# A nanobody against a Paracoccaceae receiver domain

The target was a response regulator receiver domain-containing protein from Paracoccaceae, and the sequence used may be just one domain of it. The site spanned the ends of three helices and their adjoining loops, and the binder was a 118-residue nanobody.

Target sequence: MSRLILIVEDEILVGLDLSEALHEAGFRTRLARDMFSALRIALEDTVDLATMDVNLAHDTDGVETAIRLRQAHDVPSVFVSASLDGKTRERAQASGPVGFLDKPVATQQLVGVVTRYLAQADAAGPRA

Starting nanobody, numbered sequentially rather than by an antibody scheme: EVQLVESGGGLVQAGGSLRLSCAASGSITNIAISRWYRQAPGKQRELVASIFRDGMLDYVDSVKGRFTISRDNAENTLYLQMNSLKPEDTAVYYCWDRVRGNPPRNYWGQGTQVTVSS

Backbone model:
Amino acid sequence: MSRLILIVEDEILVGLDLSEALHEAGFRTRLARDMFSALRIALEDTVDLATMDVNLAHDTDGVETAIRLRQAHDVPSVFVSASLDGKTRERAQASGPVGFLDKPVATQQLVGVVTRYLAQADAAGPRA
Amino acid sequence: EVQLVESGGGLVQAGGSLRLSCAASGSITNIAISRWYRQAPGKQRELVASIFRDGMLDYVDSVKGRFTISRDNAENTLYLQMNSLKPEDTAVYYCWDRVRGNPPRNYWGQGTQVTVSS
């Protein structure tokens, strides 16, 4: 079963661009525009990783969303942000982040980070 | 290394019951989530039930009140009690565990056939 990437992004065109790139790489995707949608999707489906915009609409906290996804569902996050100050980066550590990427990020760079990270879970050899 | 093995499937008449079991072949710790999925012929695999580390349970609407997911932590075995079975429950049933980690690891069983005759 192909891996599911949850895209947490309130800008629809950005979310669709990421979704297209991840689909081309063989992933399934679902888009959430806020924390409650993200948590509901993680409850309903098997989410393997989230891409997380730090600043979501209506003062929704992307860092808090990532922390809750990790604590409740063990879903790790790659953060994507235009600017990430040291205090926010420190708070994000509680989510066990996969990485931090500055906007504008090339979609293939994000796909590379996602692919490389998740491949580590497949590293167990059959009989080595 | 770790393999999940389902058992308890079979043929049953509508209205009957089955209990599915899923046991790990090796040591497995730090399970965050366990789930049952099913796949009927010609259909996509669908989530049936989840049990979380904190004991929270979730079910797809079509099985609520009829199926019960549980886990015996001492035996490290996941169960699905299926009551009031209907022909539309006919499918291959798969267990799935998510183990905490960085990255988290997922383990799948091979599946067990459940066939419900009318």

In the starting model, nanobody Arg35 in CDR1 hydrogen-bonded to the target backbone at Ala42, Leu43 and Asp45, while Phe52 and Asp58 in CDR2 lay against target Leu43. From CDR3, Arg98 formed a salt bridge with target Asp48, and the loop's tip reached target Asp74, Pro76 and Tyr117.

Every structure and binding outcome here came from computation, not experiment. Each mutant was built on, and compared with, the best design so far, called the working design.

## G101Y and N102D

The first mutant combined G101Y and N102D in CDR3, and its predicted hold on the target was tighter. Gly101 had hydrogen-bonded through its backbone to target Arg70 and Asp74, whereas Tyr101 lay against Asp122, Gly125 and Pro126 in the target's C-terminal tail. Asp102 kept the asparagine's hydrogen bond and packing with target Tyr117. Nanobody Ala32 also replaced Arg100 against target Asp74. The added aromatic surface may have helped, but neither substitution was isolated. Both were carried forward.

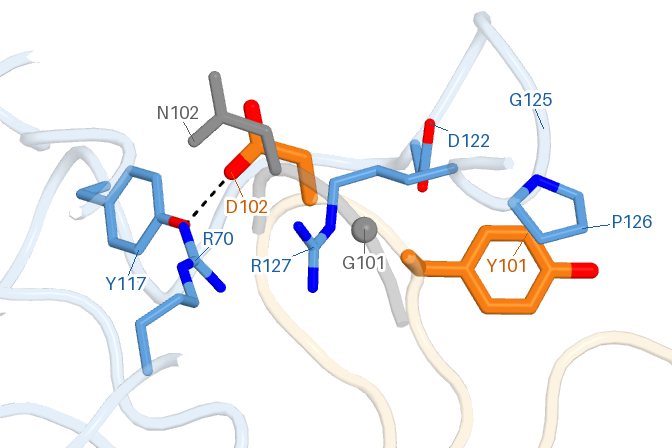
G101Y and N102D near target Arg70, Tyr117 and the tail from Asp122 to Arg127, with old side chains gray, new ones orange and target residues blue. Only one of the repeated predictions is pictured each time, with dashes for its possible hydrogen bonds; the text counts only contacts that most of the models share.

## D58M

For D58M in CDR2, the computed verdict was a large loss. Asp58 had rested against target Leu43, and the mutant could not be placed reliably on the target. Methionine might seem the more natural partner for leucine, so that contact does not explain the result. Asp58 stayed.

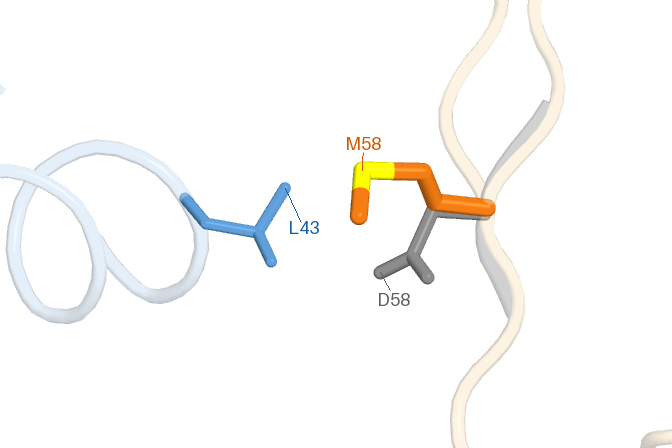
D58M laid onto the earlier pose, beside target Leu43.

## T29V and Y101W

The modeled complex suggested that T29V in CDR1, together with Y101W in CDR3, loosened binding. Thr29 had grazed target Pro126, while Val29 made no consistent contact. Trp101 left the tail and only brushed target Arg70, and nanobody Arg100 returned to target Asp74. The bulkier ring may have fitted poorly, though the valine could share responsibility. Neither was kept.

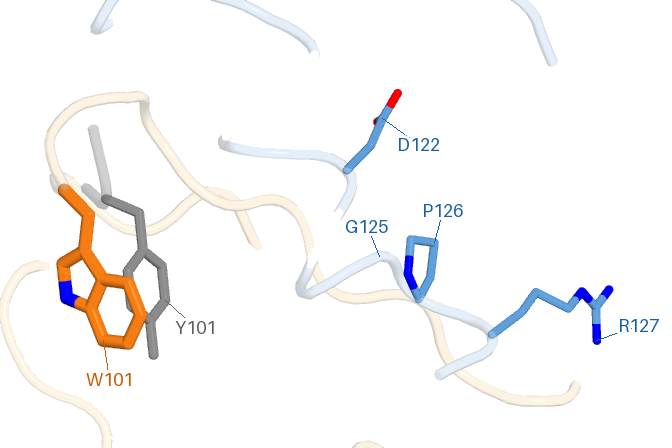
Y101W with target Asp122, Gly125, Pro126 and Arg127.

## D102G and P104L

With D102G and P104L in CDR3, the predicted hold was far looser, and no dependable pose emerged. Asp102 had bonded to target Tyr117, and Pro104 had sat against target Asp74 and Pro76. Adding a glycine while removing a proline probably made the loop more flexible, besides disturbing those contacts. The working design stood.

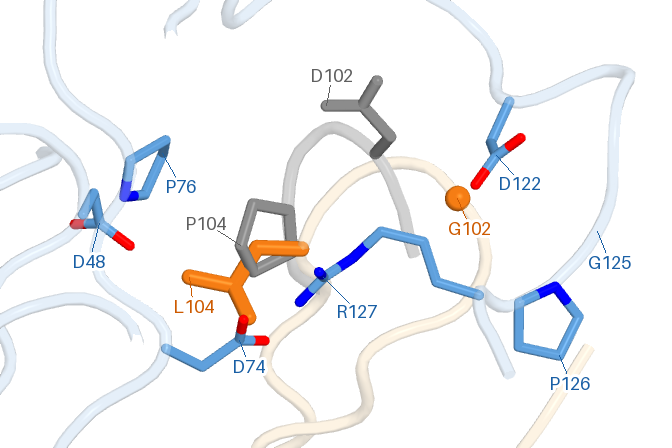
D102G and P104L laid onto the earlier pose, with target Asp48, Asp74, Pro76 and the tail.

## M56L

M56L in CDR2 was computed to be about neutral. Neither methionine nor leucine made a persistent target contact, so this exchange of similar hydrophobic side chains had little to act on. Met56 was retained.

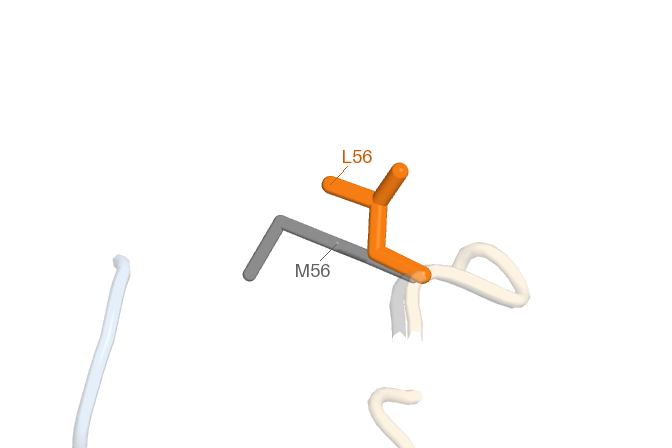
M56L with the old nanobody laid onto the new pose, and no target residue close enough to draw.

## R105V

Modeling indicated that R105V in CDR3 weakened binding. Arg105 had lightly touched target Ala121 and Asp122, and valine reached only Ala121. Losing a positive charge near an aspartate may have mattered, although such faint contacts are thin evidence. Arg105 stayed.

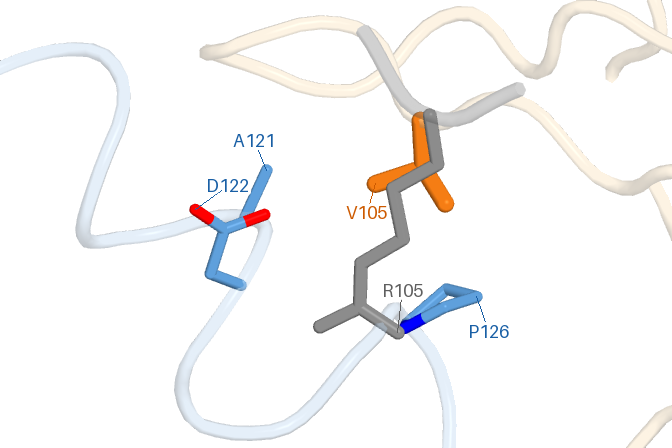
R105V near target Ala121, Asp122 and Pro126.

## D58E and P103I

Pairing D58E in CDR2 with P103I in CDR3 gave a much looser predicted hold and no trustworthy pose. Glutamate kept the charge beside target Leu43 but lengthened the side chain. Pro103 had nestled against target Tyr117, Leu118 and Gln120, and isoleucine, though hydrophobic, lacks the ring that restrains the backbone. Either could have been responsible, and both were dropped.

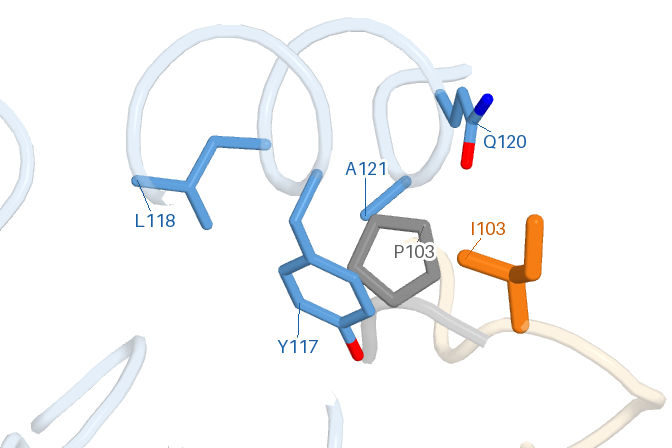
P103I with target Tyr117, Leu118, Gln120 and Ala121.

## R100H

R100H in CDR3 came out as a large loss in predicted binding. In the working design, Arg100 lay along target Arg127 despite their like charges, and hydrogen-bonded to the backbone of Arg127 and Ala128. His100 instead bonded to and packed against target Asp74. That new bond evidently did not compensate, perhaps because this position prefers a long, flexible, positive side chain. The histidine was not kept.

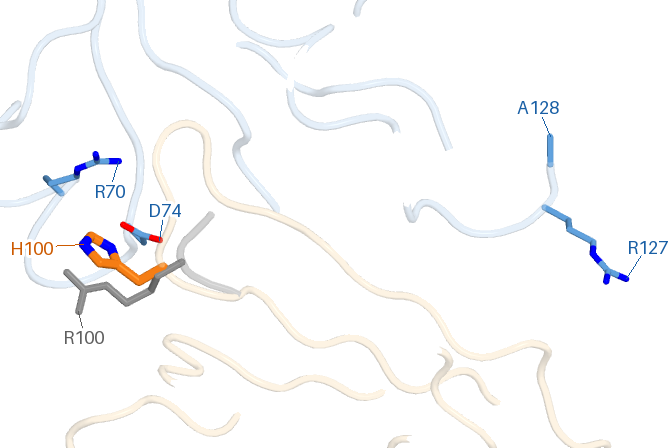
R100H among target Arg70, Asp74, Arg127 and Ala128.

## R35N and D58V

The model suggested that R35N in CDR1, with D58V in CDR2, greatly loosened binding, and it found no reliable pose. Arg35 had bonded to the backbone of target Ala42 and Asp45, at a helix end where exposed carbonyls suit a positive donor. Asparagine was probably too short to reach them. However, the mutant also lost the aspartate beside target Leu43, which had already proved sensitive. Neither substitution was kept.

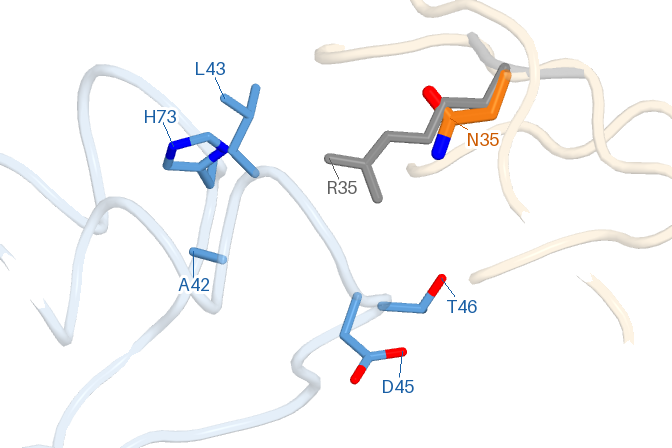
R35N laid onto the earlier pose, with target Ala42, Leu43, Asp45, Thr46 and His73.

## F52L and R100K

With F52L in CDR2 and R100K in CDR3, the predicted hold tightened. Phe52 had packed against target Leu43 and His73, whereas leucine only skimmed them and Ala72. Lys100 gave up the tail contacts and just reached target Asp74, keeping the positive charge without crowding target Arg127.

Elsewhere, nanobody Arg35 gained a hydrogen bond to target His73, framework Leu47 met target Leu43, and framework Tyr37 traded its hydrogen bond to target Thr46 for packing. The benefit may have come from this resettling, though it could not be assigned to either substitution. Both entered the working design.

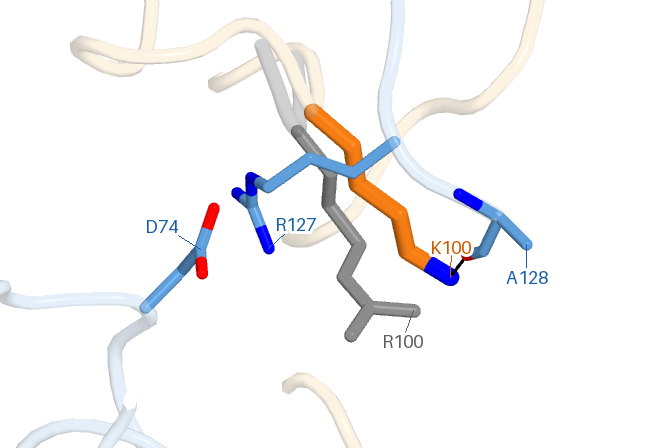
R100K with target Asp74, Arg127 and Ala128.

## Y101G and D102G

For Y101G and D102G in CDR3, the calculation returned a large loss. Tyr101 had rested on target Gly125, while Gly101 had no lasting contact. Gly102 only grazed target Tyr117, without the aspartate's hydrogen bond, and nanobody Arg98 lost its bond to the backbone of target Asp74. Consecutive glycines plausibly left the loop too mobile. The mutant was set aside.

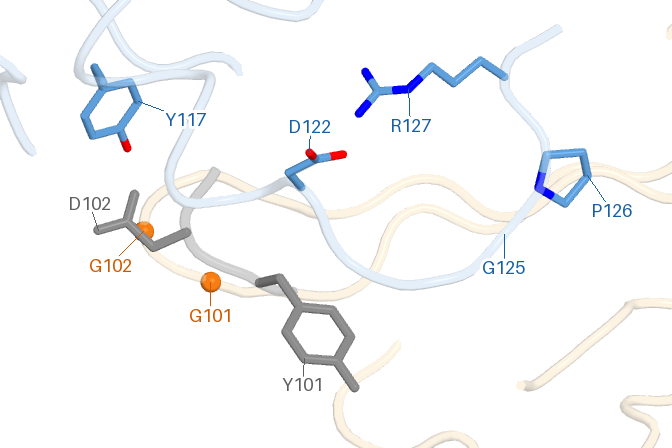
Y101G and D102G with target Tyr117 and the tail from Asp122 to Arg127.

## L52H

The modeled complex suggested that L52H in CDR2 tightened binding greatly. Where leucine had made only glancing contacts, histidine hydrogen-bonded to the backbone of target Gln71 and packed against Ala72. A compact ring that can donate a hydrogen bond seems well suited to this helix end. The predicted gain came even though nanobody Arg53 lost its contacts with target Arg70, Gln71 and Ala72. His52 was carried forward.

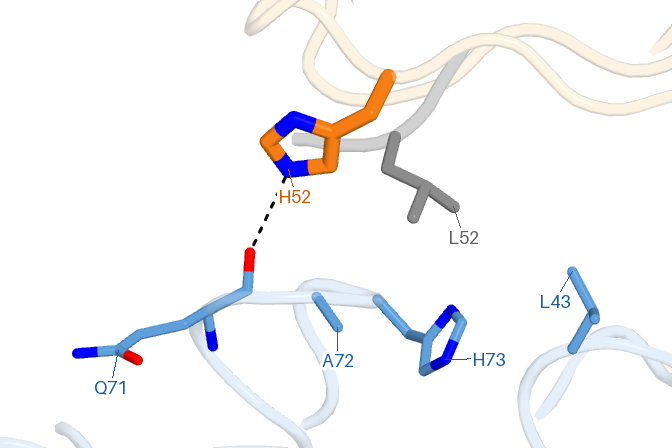
L52H with target Leu43, Gln71, Ala72 and His73.

## D102G and N106E

Combining D102G and N106E in CDR3 left the predicted hold far looser, with no credible pose. Glycine removed the side chain that bonded to target Tyr117. Asn106 had hydrogen-bonded to target Asp48, which a glutamate would be expected to repel. Both were plausible liabilities, and neither was retained.

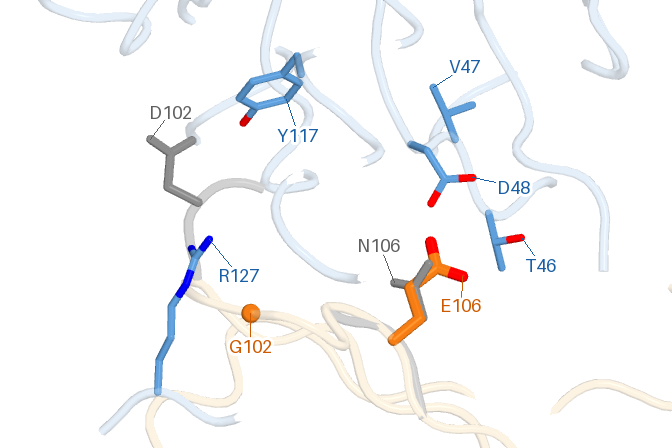
D102G and N106E laid onto the earlier pose, with target Thr46, Val47, Asp48, Tyr117 and Arg127.

## I33P and P103R

I33P in CDR1 with P103R in CDR3 was computed as a large loss, and the complex could not be modeled convincingly. Ile33 had packed against target His73, and proline may have distorted the backbone there. Arginine put a long, charged side chain where Pro103 had met the largely nonpolar surface of target Tyr117, Leu118 and Ala121. The working design was unchanged.

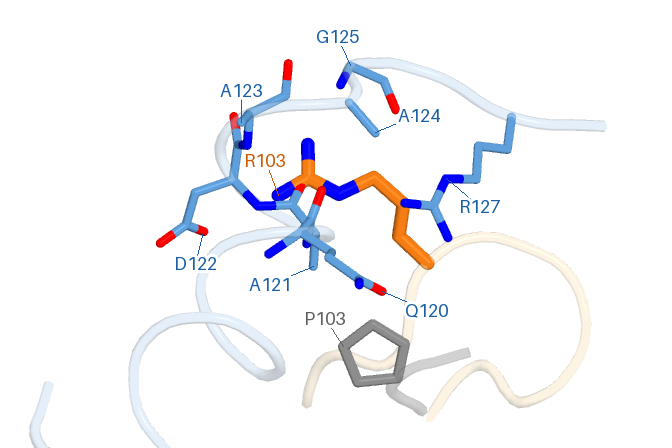
P103R laid onto the earlier pose, near target Gln120 to Gly125 and Arg127.

## R35Y and P103N

The prediction for R35Y in CDR1 with P103N in CDR3 was much weaker binding, without a settled pose. Arg35 had bonded to target His73 and the backbone of Ala42, Leu43 and Asp45, a network that tyrosine's single hydroxyl could hardly reproduce. Asparagine also replaced the proline's nonpolar ring beside target Tyr117. Their effects could not be separated, and both were discarded.

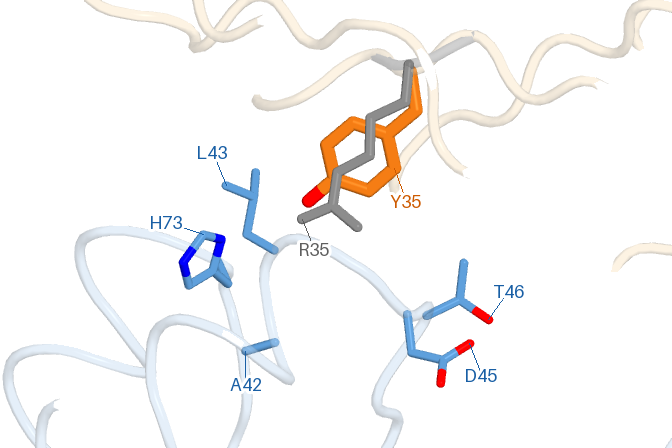
R35Y laid onto the earlier pose, with target Ala42, Leu43, Asp45, Thr46 and His73.

## Y101M

Y101M in CDR3 left the predicted hold about the same. Tyr101 had by now settled against target Arg127 and bonded to its backbone, while methionine made no regular contact. Nanobody Lys100 gained a salt bridge with target Asp74, but also approached the like charge of target Arg70. These changes may have balanced, or the tail contact may have been worth little. Tyr101 stayed.

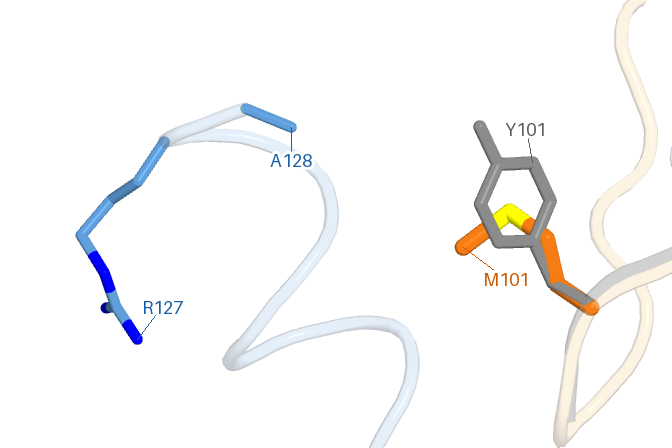
Y101M beside target Arg127 and Ala128.

## H52F and D102G

The computed verdict on H52F in CDR2 with D102G in CDR3 was a large loss, with no well-defined pose. Phenylalanine kept a ring but could not make histidine's hydrogen bond to target Gln71, and glycine could not make the aspartate's to target Tyr117. Every mutant carrying D102G had fared poorly, so the phenylalanine's share was unclear. Neither was adopted.

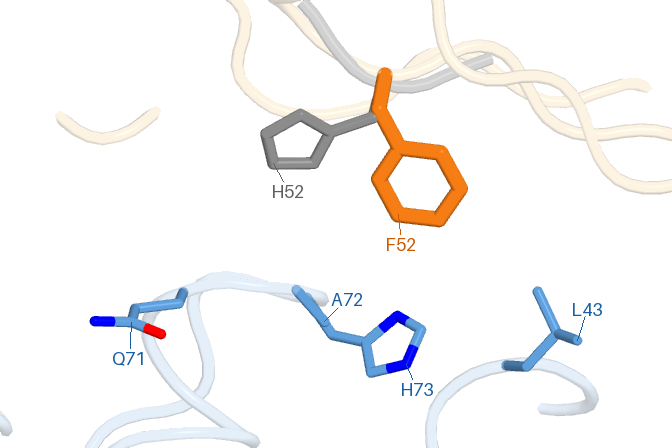
H52F laid onto the earlier pose, with target Leu43, Gln71, Ala72 and His73.

## W96Q and P103W

Modeling suggested that W96Q and P103W in CDR3 sharply loosened binding, and it gave no reliable placement. Glutamine removed the broad ring that had covered target Thr46, while tryptophan was probably too bulky for the proline's seat against target Tyr117, Leu118 and Ala121. Both were dropped.

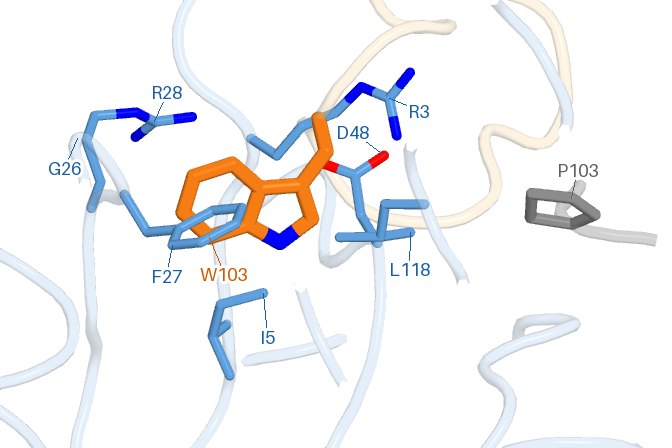
P103W laid onto the earlier pose, near target Arg3, Ile5, Phe27, Asp48 and Leu118.

## What this target wants from a binder

The best design overall was the L52H mutant, which differed from the start by F52H, R100K, G101Y and N102D. It was predicted to bind far better than the starting nanobody, with a confidently modeled interface.

Final sequence: EVQLVESGGGLVQAGGSLRLSCAASGSITNIAISRWYRQAPGKQRELVASIHRDGMLDYVDSVKGRFTISRDNAENTLYLQMNSLKPEDTAVYYCWDRVKYDPPRNYWGQGTQVTVSS

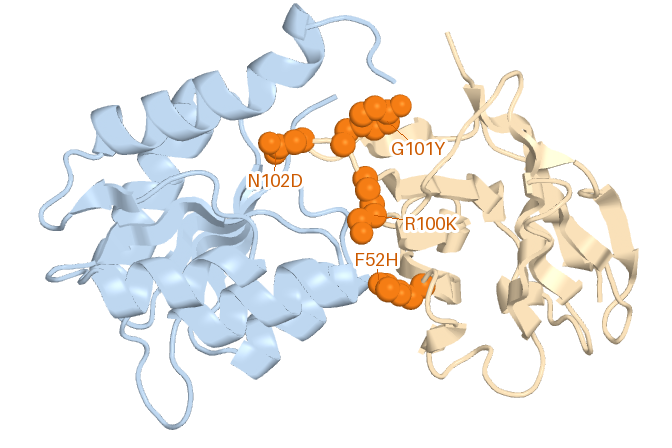
The final complex, with the target pale blue, the nanobody pale orange and side chains that differ from the start as orange spheres.

The predictions favored hydrogen-bond donors aimed at the target's helix ends. Nanobody His52, bonded to the backbone of target Gln71, gave the clearest single gain. Arg35 served the backbone around target Leu43, and Arg98 bonded to the backbone around target Asp74 while pairing with Asp48, though Arg98 was never varied. Nanobody Ile33 supplied packing against target His73, as did Trp96 against target Thr46.

In CDR3, the models favored Asp102 bonded to target Tyr117, compact prolines at 103 and 104, and a neutral amide at 106 facing target Asp48. These preferences, like those for Ile33, Arg35 and Trp96, rested on double mutants. Long, positive side chains were preferred at 100 and 105, even without firm contacts. Position 101 accepted tyrosine or methionine, and its shifting contacts with the target's tail looked dispensable.

The predictions argued against replacing nanobody Asp58, although its contact with target Leu43 did not reveal why. They also disfavored histidine at 100, valine at 105, and combinations that put glycine at 102 or removed Arg35 or either of those prolines.